# Design review: a nanobody against an archaeal HTH arsR-type domain-containing protein

Target sequence: MDQESIFIEVFGNNPVMKVLDFLITYQSYDYPLTEIAKNSEVSYSTLQTFWNNLEKNKIVIKTRRIGKSDMYKLNTTNPAVKQLIKLDWNLIKGTELESAI

Starting nanobody: QVQLVESGGGVVQPGRSLRLSCAASGFTFGYPIMGWYRQAPGKQRELVASINIRDGLINYADSVKGRFTISRDNSKNTMYLQMNSLKPEDTAVYYCAKMRYASPDEELNYWGQGTQVTVSS

Predicted starting complex, target first:
Amino acid sequence: MDQESIFIEVFGNNPVMKVLDFLITYQSYDYPLTEIAKNSEVSYSTLQTFWNNLEKNKIVIKTRRIGKSDMYKLNTTNPAVKQLIKLDWNLIKGTELESAI
Amino acid sequence: QVQLVESGGGVVQPGRSLRLSCAASGFTFGYPIMGWYRQAPGKQRELVASINIRDGLINYADSVKGRFTISRDNSKNTMYLQMNSLKPEDTAVYYCAKMRYASPDEELNYWGQGTQVTVSS
Repeated sequence: MDQESIFIEVFGNNPVMKVLDFLITYQSYDYPLTEIAKNSEVSYSTLQTFWNNLEKNKIVIKTRRIGKSDMYKLNTTNPAVKQLIKLDWNLIKGTELESAI
Repeated sequence: QVQLVESGGGVVQPGRSLRLSCAASGFTFGYPIMGWYRQAPGKQRELVASINIRDGLINYADSVKGRFTISRDNSKNTMYLQMNSLKPEDTAVYYCAKMRYASPDEELNYWGQGTQVTVSS
């Protein structure tokens, strides 16, 4: 069975990191909070305890509204977010380097 | 080492169906998504459909929504692309991929060799 994420292995299996891992994985798409929670395996109530901090610090952005649901995605124009994505990329490349030895 | 082998391509008339298969073997760490890309002559490779192998989250390109269905058989480590109502513009080499990101960005993908699909009268 494939391992889920090097990001999670390095930073820990906790709610904030699971949500960030999902958002990095699907950075080209936007989703409502219910889907973000579901696909991150985090309860909706737990997501709500930290979502406002992510939004306040421009880590995530609201992209549009569909019906009664606001849609969100990772804010890839934020320099901090760009570095987070680069970090994830480098973790993957580091694993490939070690496999080649 | 992961290996991906596509099958099921061929020549069909417009309006007909094909089912592509991708058999995966080997192990990858940190690649949670399997997907189908296609590349038509003279065009860039495009992501057509993707499925998260853990939770089944699926995405489709707008050009294939409602006509193509991606699925996975967990017991056979095999992914499928059911292509209905085929059009000449679906003509392409179709590639299976294992992916870190559900994105057109191809840098971190593992690739199959491709299977040709031709839709013509």

The site is largely helical, with adjoining loops. The nanobody's CDR3 reaches from target D21–Y26 to D88, W89 and I92. CDR2 meets target F22, Y26, Y29, Y31, N39 and E41, while CDR1 touches the target's N-terminal segment, T25, Y26, I92 and E96. Numbering is sequential along each chain and follows no antibody scheme.

Every structure and binding effect described here is a computed prediction, not a measurement.

## 1. I33M+A102S

With I33M+A102S, computed binding falls far below that of the starting design, which serves as the current lead. Binder I33 originally rests against target T25 and Y26, and binder A102 shares a backbone hydrogen bond with that T25. The mutant cannot be placed reliably, so its contacts offer no explanation.

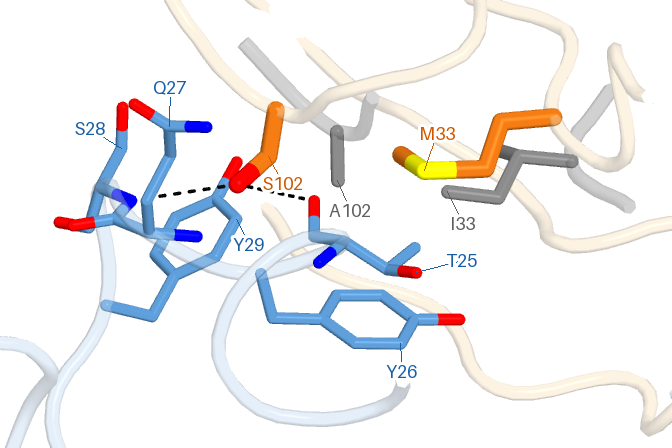
A102S and I33M near target T25, Y26 and Y29, with old side chains gray, new ones orange and target residues blue. Here and below, any dashes link polar atoms that lie close in one sampled model; some don't hold up in repeat predictions, and the text doesn't count them.

## 2. A102P

A102P alone sends computed binding down. Proline lies against target T25, Y26 and Y29, but alanine's backbone hydrogen bond to T25 disappears. Proline has no amide hydrogen to donate, and in this background the extra packing apparently fails to compensate.

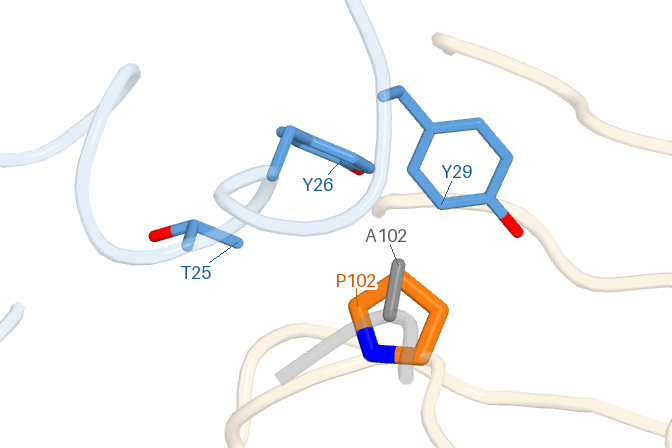
A102P beside target T25, Y26 and Y29.

## 3. T28N+I33W+N59Y

Computed binding drops sharply for T28N+I33W+N59Y. In the current lead, binder T28 has no stable partner, I33 touches target T25 and Y26, and binder N59 meets target Y29 and hydrogen-bonds to target Y31. The larger aromatics may crowd this surface, but no reliable pose emerges to support that idea.

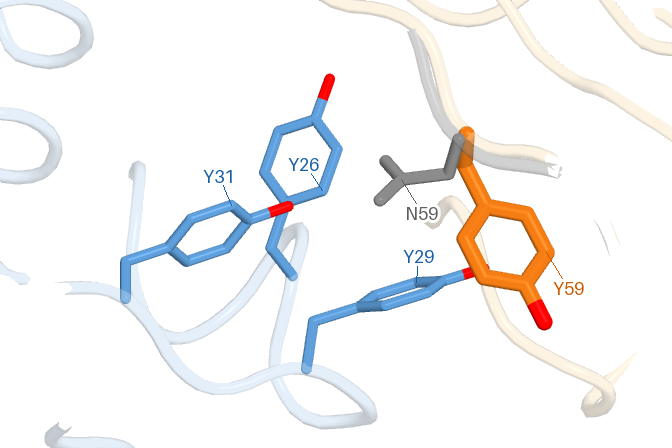
N59Y near target Y26, Y29 and Y31, with the mutant overlaid on the earlier design's pose.

## 4. R54K+R100S

R54K+R100S takes computed binding far down. Binder R54 loses its salt bridge to target E41, and the lysine only grazes target D2. Serine at binder position 100 gives up salt bridges to target D21 and D88 and a hydrogen bond to T25. Lost charge pairing is the likely cause, though neither substitution is isolated.

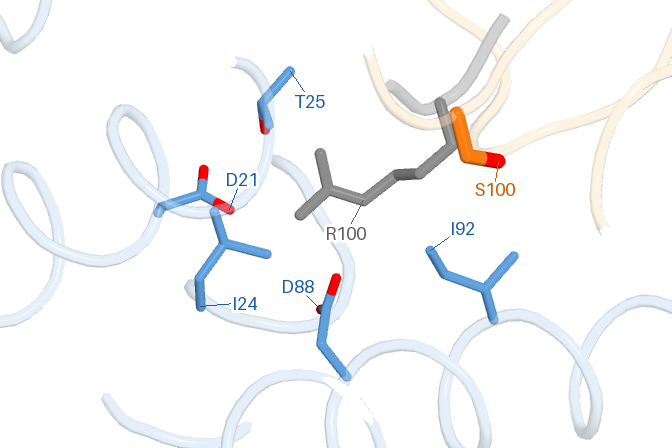
R100S among target D21, T25, D88 and I92.

## 5. F29S

Computed binding goes down with F29S. The binder's phenylalanine lies across target Q3, S5, I6 and E9, whereas serine hardly reaches Q3. The small side chain probably leaves too much of this segment uncovered.

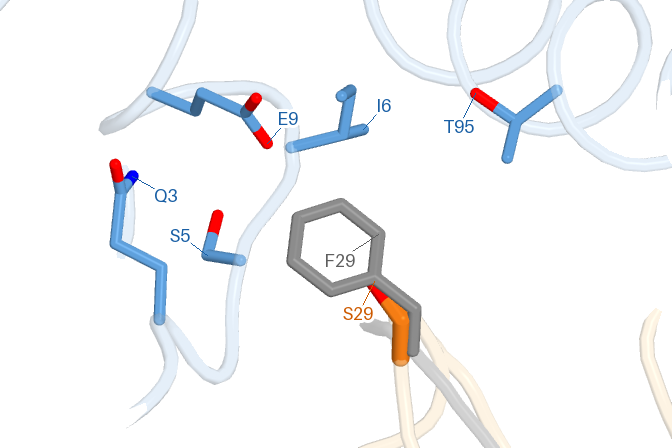
F29S beside target Q3, S5, I6 and E9.

## 6. G30H+K98L

With G30H+K98L, computed binding goes up, and this mutant becomes the current lead. Where glycine only skims the surface, binder H30 settles against target I92 and T95 and hydrogen-bonds to the latter. Binder Y31 and Y101 also gain packing with target W89, while binder F29 leaves target S5 and I6. Binder position 98 has no lasting contact before or after, but could influence CDR3 shape, so histidine cannot take sole credit.

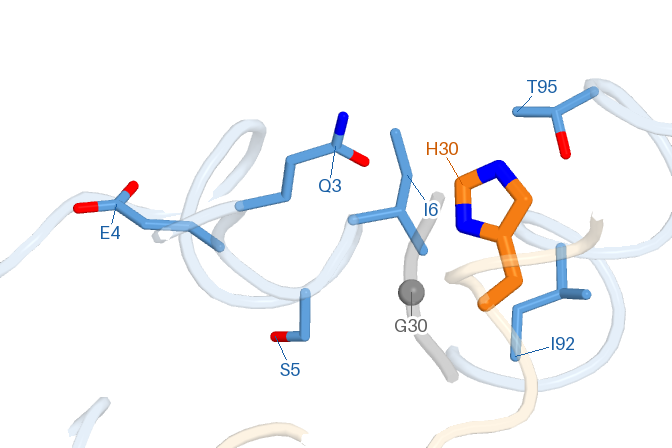
G30H near target E4, S5, I92 and T95.

## 7. Y31N+N59D+R100L

Y31N+N59D+R100L brings a steep fall in computed binding. The pose shifts, and binder N31 keeps none of tyrosine's contacts with target W89, I92 and E96. Binder L100 still meets target I92 but cannot form salt bridges with D21 and D88. Binder D59 gains a hydrogen bond to target Y31, making the other substitutions the likelier causes.

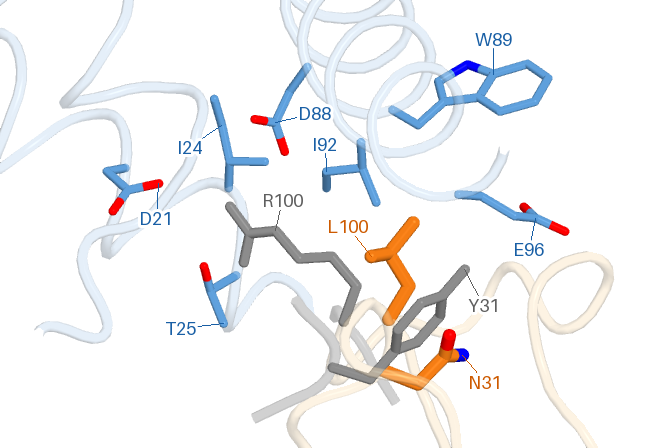
R100L and Y31N near target D21, D88, W89, I92 and E96.

## 8. Y101G

Computed binding plunges with Y101G. Binder Y101 fits against target I24, D88 and W89, hydrogen-bonding to D88 and the W89 backbone. The glycine mutant has no dependable pose, suggesting that tyrosine's ring and hydroxyl help anchor CDR3.

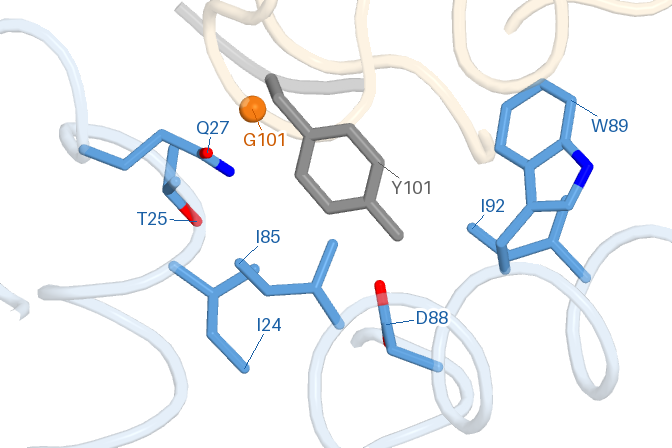
Y101G among target I24, D88 and W89.

## 9. F29S

F29S, now on the G30H+K98L background, lowers computed binding greatly. Phenylalanine here packs only against target Q3, which serine merely brushes. Binder Y31 and Y101 also lose their contacts with target W89, so the large penalty may reflect loosening elsewhere in the interface.

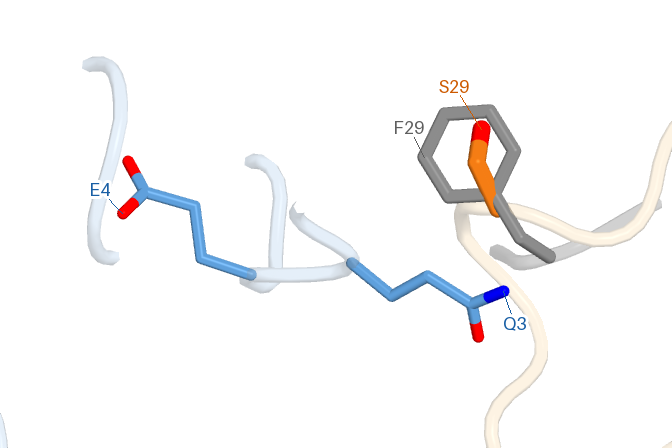
F29S beside target Q3 and E4.

## 10. D55I

D55I raises computed binding and joins G30H+K98L in the current lead. Aspartate makes only glancing contact with target Y26, while isoleucine packs against target N39. Binder R54 regains its salt bridge to target E41, although binder H30 loses its hydrogen bond to target T95. Removing a negative charge near an acidic surface plausibly helps alongside the new packing.

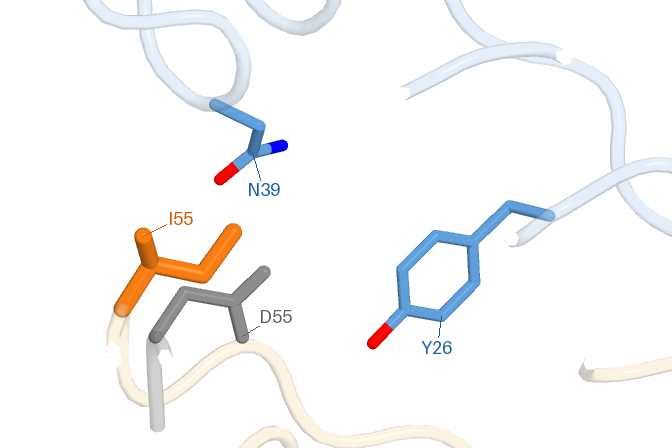
D55I near target Y26 and N39.

## 11. D105T

Computed binding is essentially unchanged by D105T, which is not kept. Aspartate scarcely touches target W89 and threonine has no stable contact, so there seems little to lose in this background.

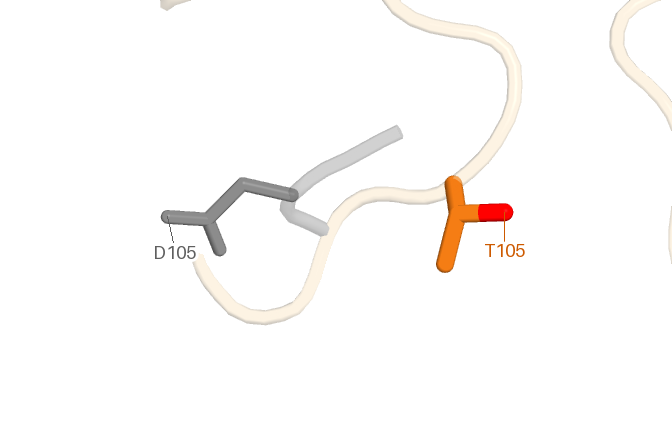
D105T with the old binder overlaid on the new pose and no target residue close enough to draw.

## 12. H30R+L57F+Y101S

For H30R+L57F+Y101S, computed binding goes far down. Binder R30 gains a salt bridge to target E9, and binder F57 keeps leucine's partners. Binder S101, however, touches only target T25, losing tyrosine's packing and its hydrogen bonds to target D88 and W89. Given Y101G, that loss is the probable cause.

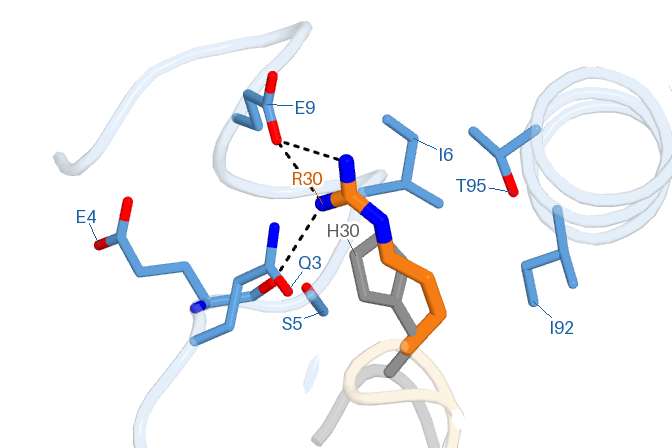
H30R near target I6, E9 and T95.

## 13. F29Q+Y31E+Y101K

F29Q+Y31E+Y101K cuts computed binding severely. Binder Q29 only skims the target's N-terminus, and binder E31 loses tyrosine's hydrogen bond to target E96, which a carboxylate may also repel. Binder K101 forms no salt bridge with target D88, suggesting that positive charge is no substitute for tyrosine's fit. The separate costs are unknown.

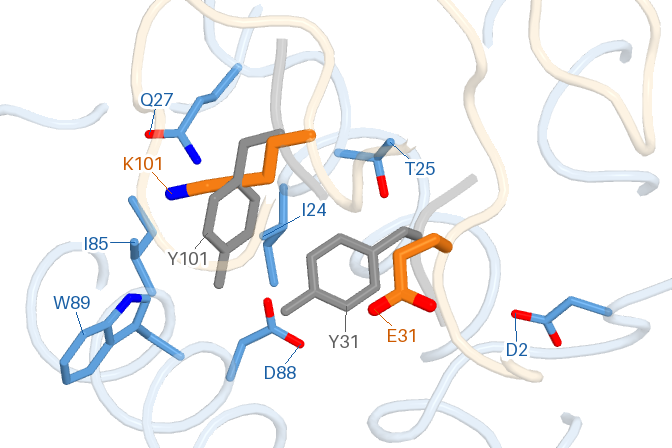
Y101K and Y31E with target I24, T25, Q27, D88 and W89.

## 14. F29S+M99A+A102P

Computed binding rises with F29S+M99A+A102P, and all three enter the current lead. Binder S29 grazes target Q3, and binder position 99 has no steady partner before or after. Binder P102 again exchanges a backbone hydrogen bond for packing against target T25. Elsewhere, binder F27 reaches target M1, binder H30 hydrogen-bonds to target E9, and binder Y101 adds contact with target T25.

F29S and A102P each lower computed binding alone in earlier backgrounds. M99A or the inherited substitutions may let the loops accommodate them, but the contacts do not settle this.

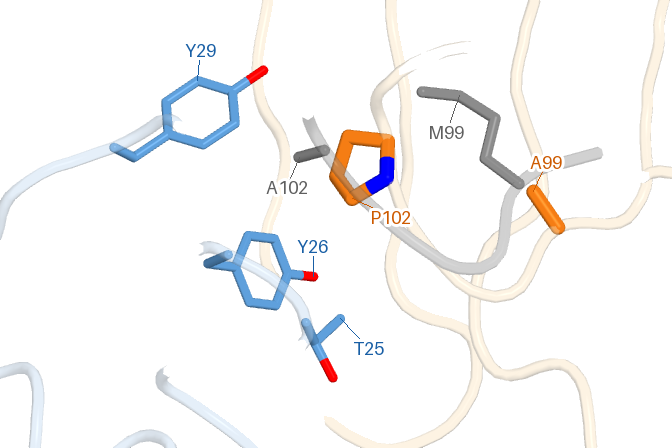
A102P and M99A with target T25, Y26 and Y29.

## 15. S29E+Y101P

S29E+Y101P drives computed binding sharply down. Binder E29 makes firmer contact with target Q3, but binder P101 sits against target T25 and Q27 and loses I24, D88 and W89. Removal of the tyrosine anchor again seems the likeliest explanation.

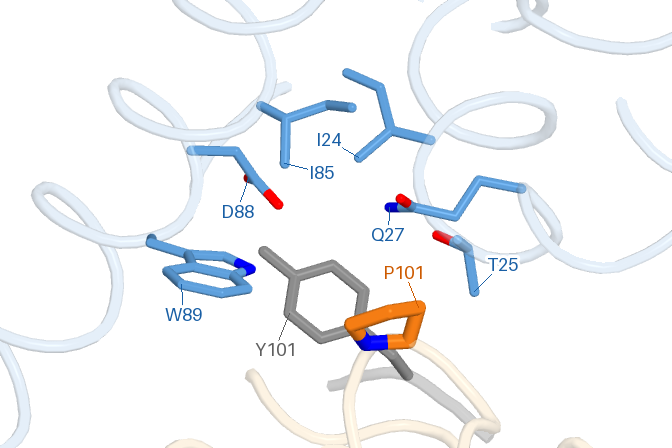
Y101P among target I24, T25, Q27, D88 and W89.

## 16. L108V

Computed binding declines with L108V. Leucine lies against target W89, I92 and K93, whereas valine makes no lasting contact. Although also hydrophobic, valine appears too short to reach this helix.

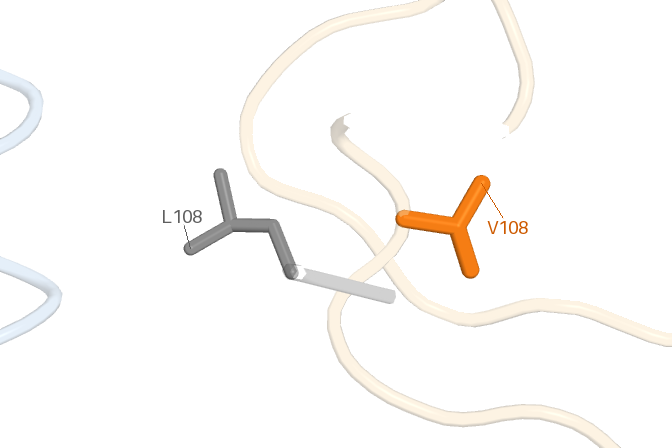
L108V with the old binder superposed on the new pose and no target residue near enough to show.

## The resulting design and what the target favors

The best design is mutant 14, which carries F29S+G30H+D55I+K98L+M99A+A102P. Its computed binding is far above the starting design's, and its interface is predicted with confidence.

Final nanobody: QVQLVESGGGVVQPGRSLRLSCAASGFTSHYPIMGWYRQAPGKQRELVASINIRIGLINYADSVKGRFTISRDNSKNTMYLQMNSLKPEDTAVYYCALARYPSPDEELNYWGQGTQVTVSS

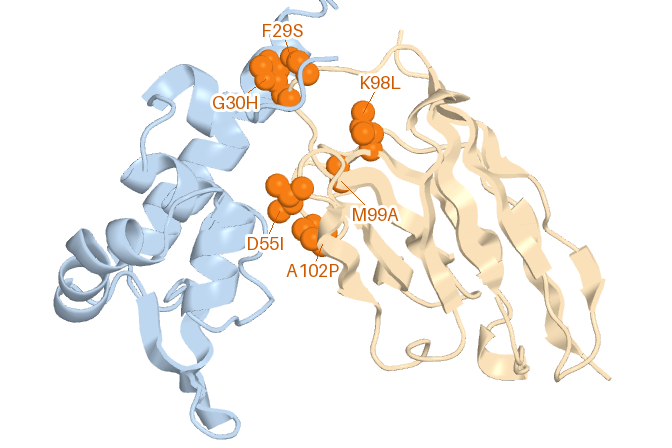
The final complex, with the target pale blue, the binder pale orange and side chains that differ from the start as orange spheres.

The predictions favor a CDR3 built around binder Y101 and R100. Tyrosine combines packing near target I24 with hydrogen bonds to D88 and the W89 backbone, while arginine bridges target D21 and D88. Every mutant replacing either loses much computed binding, although only Y101 is tested alone. Binder position 108 favors a hydrophobic side chain with leucine's reach toward target W89, I92 and K93.

In CDR2, the predictions prefer isoleucine to aspartate at binder position 55, beside target N39. They also support keeping binder R54 for target E41 and, in CDR1, binder I33 for target T25 and Y26, binder Y31 for target E96, and binder H30 for target I6, E9 and I92. Evidence for these last four comes only from combined substitutions.

The changes to avoid, by these predictions, are those that remove the tyrosine anchor, strip positive charge from the target's acidic residues or shorten binder L108. Binder S29 and P102 are favored only in the combination found here and should be reassessed in any other background.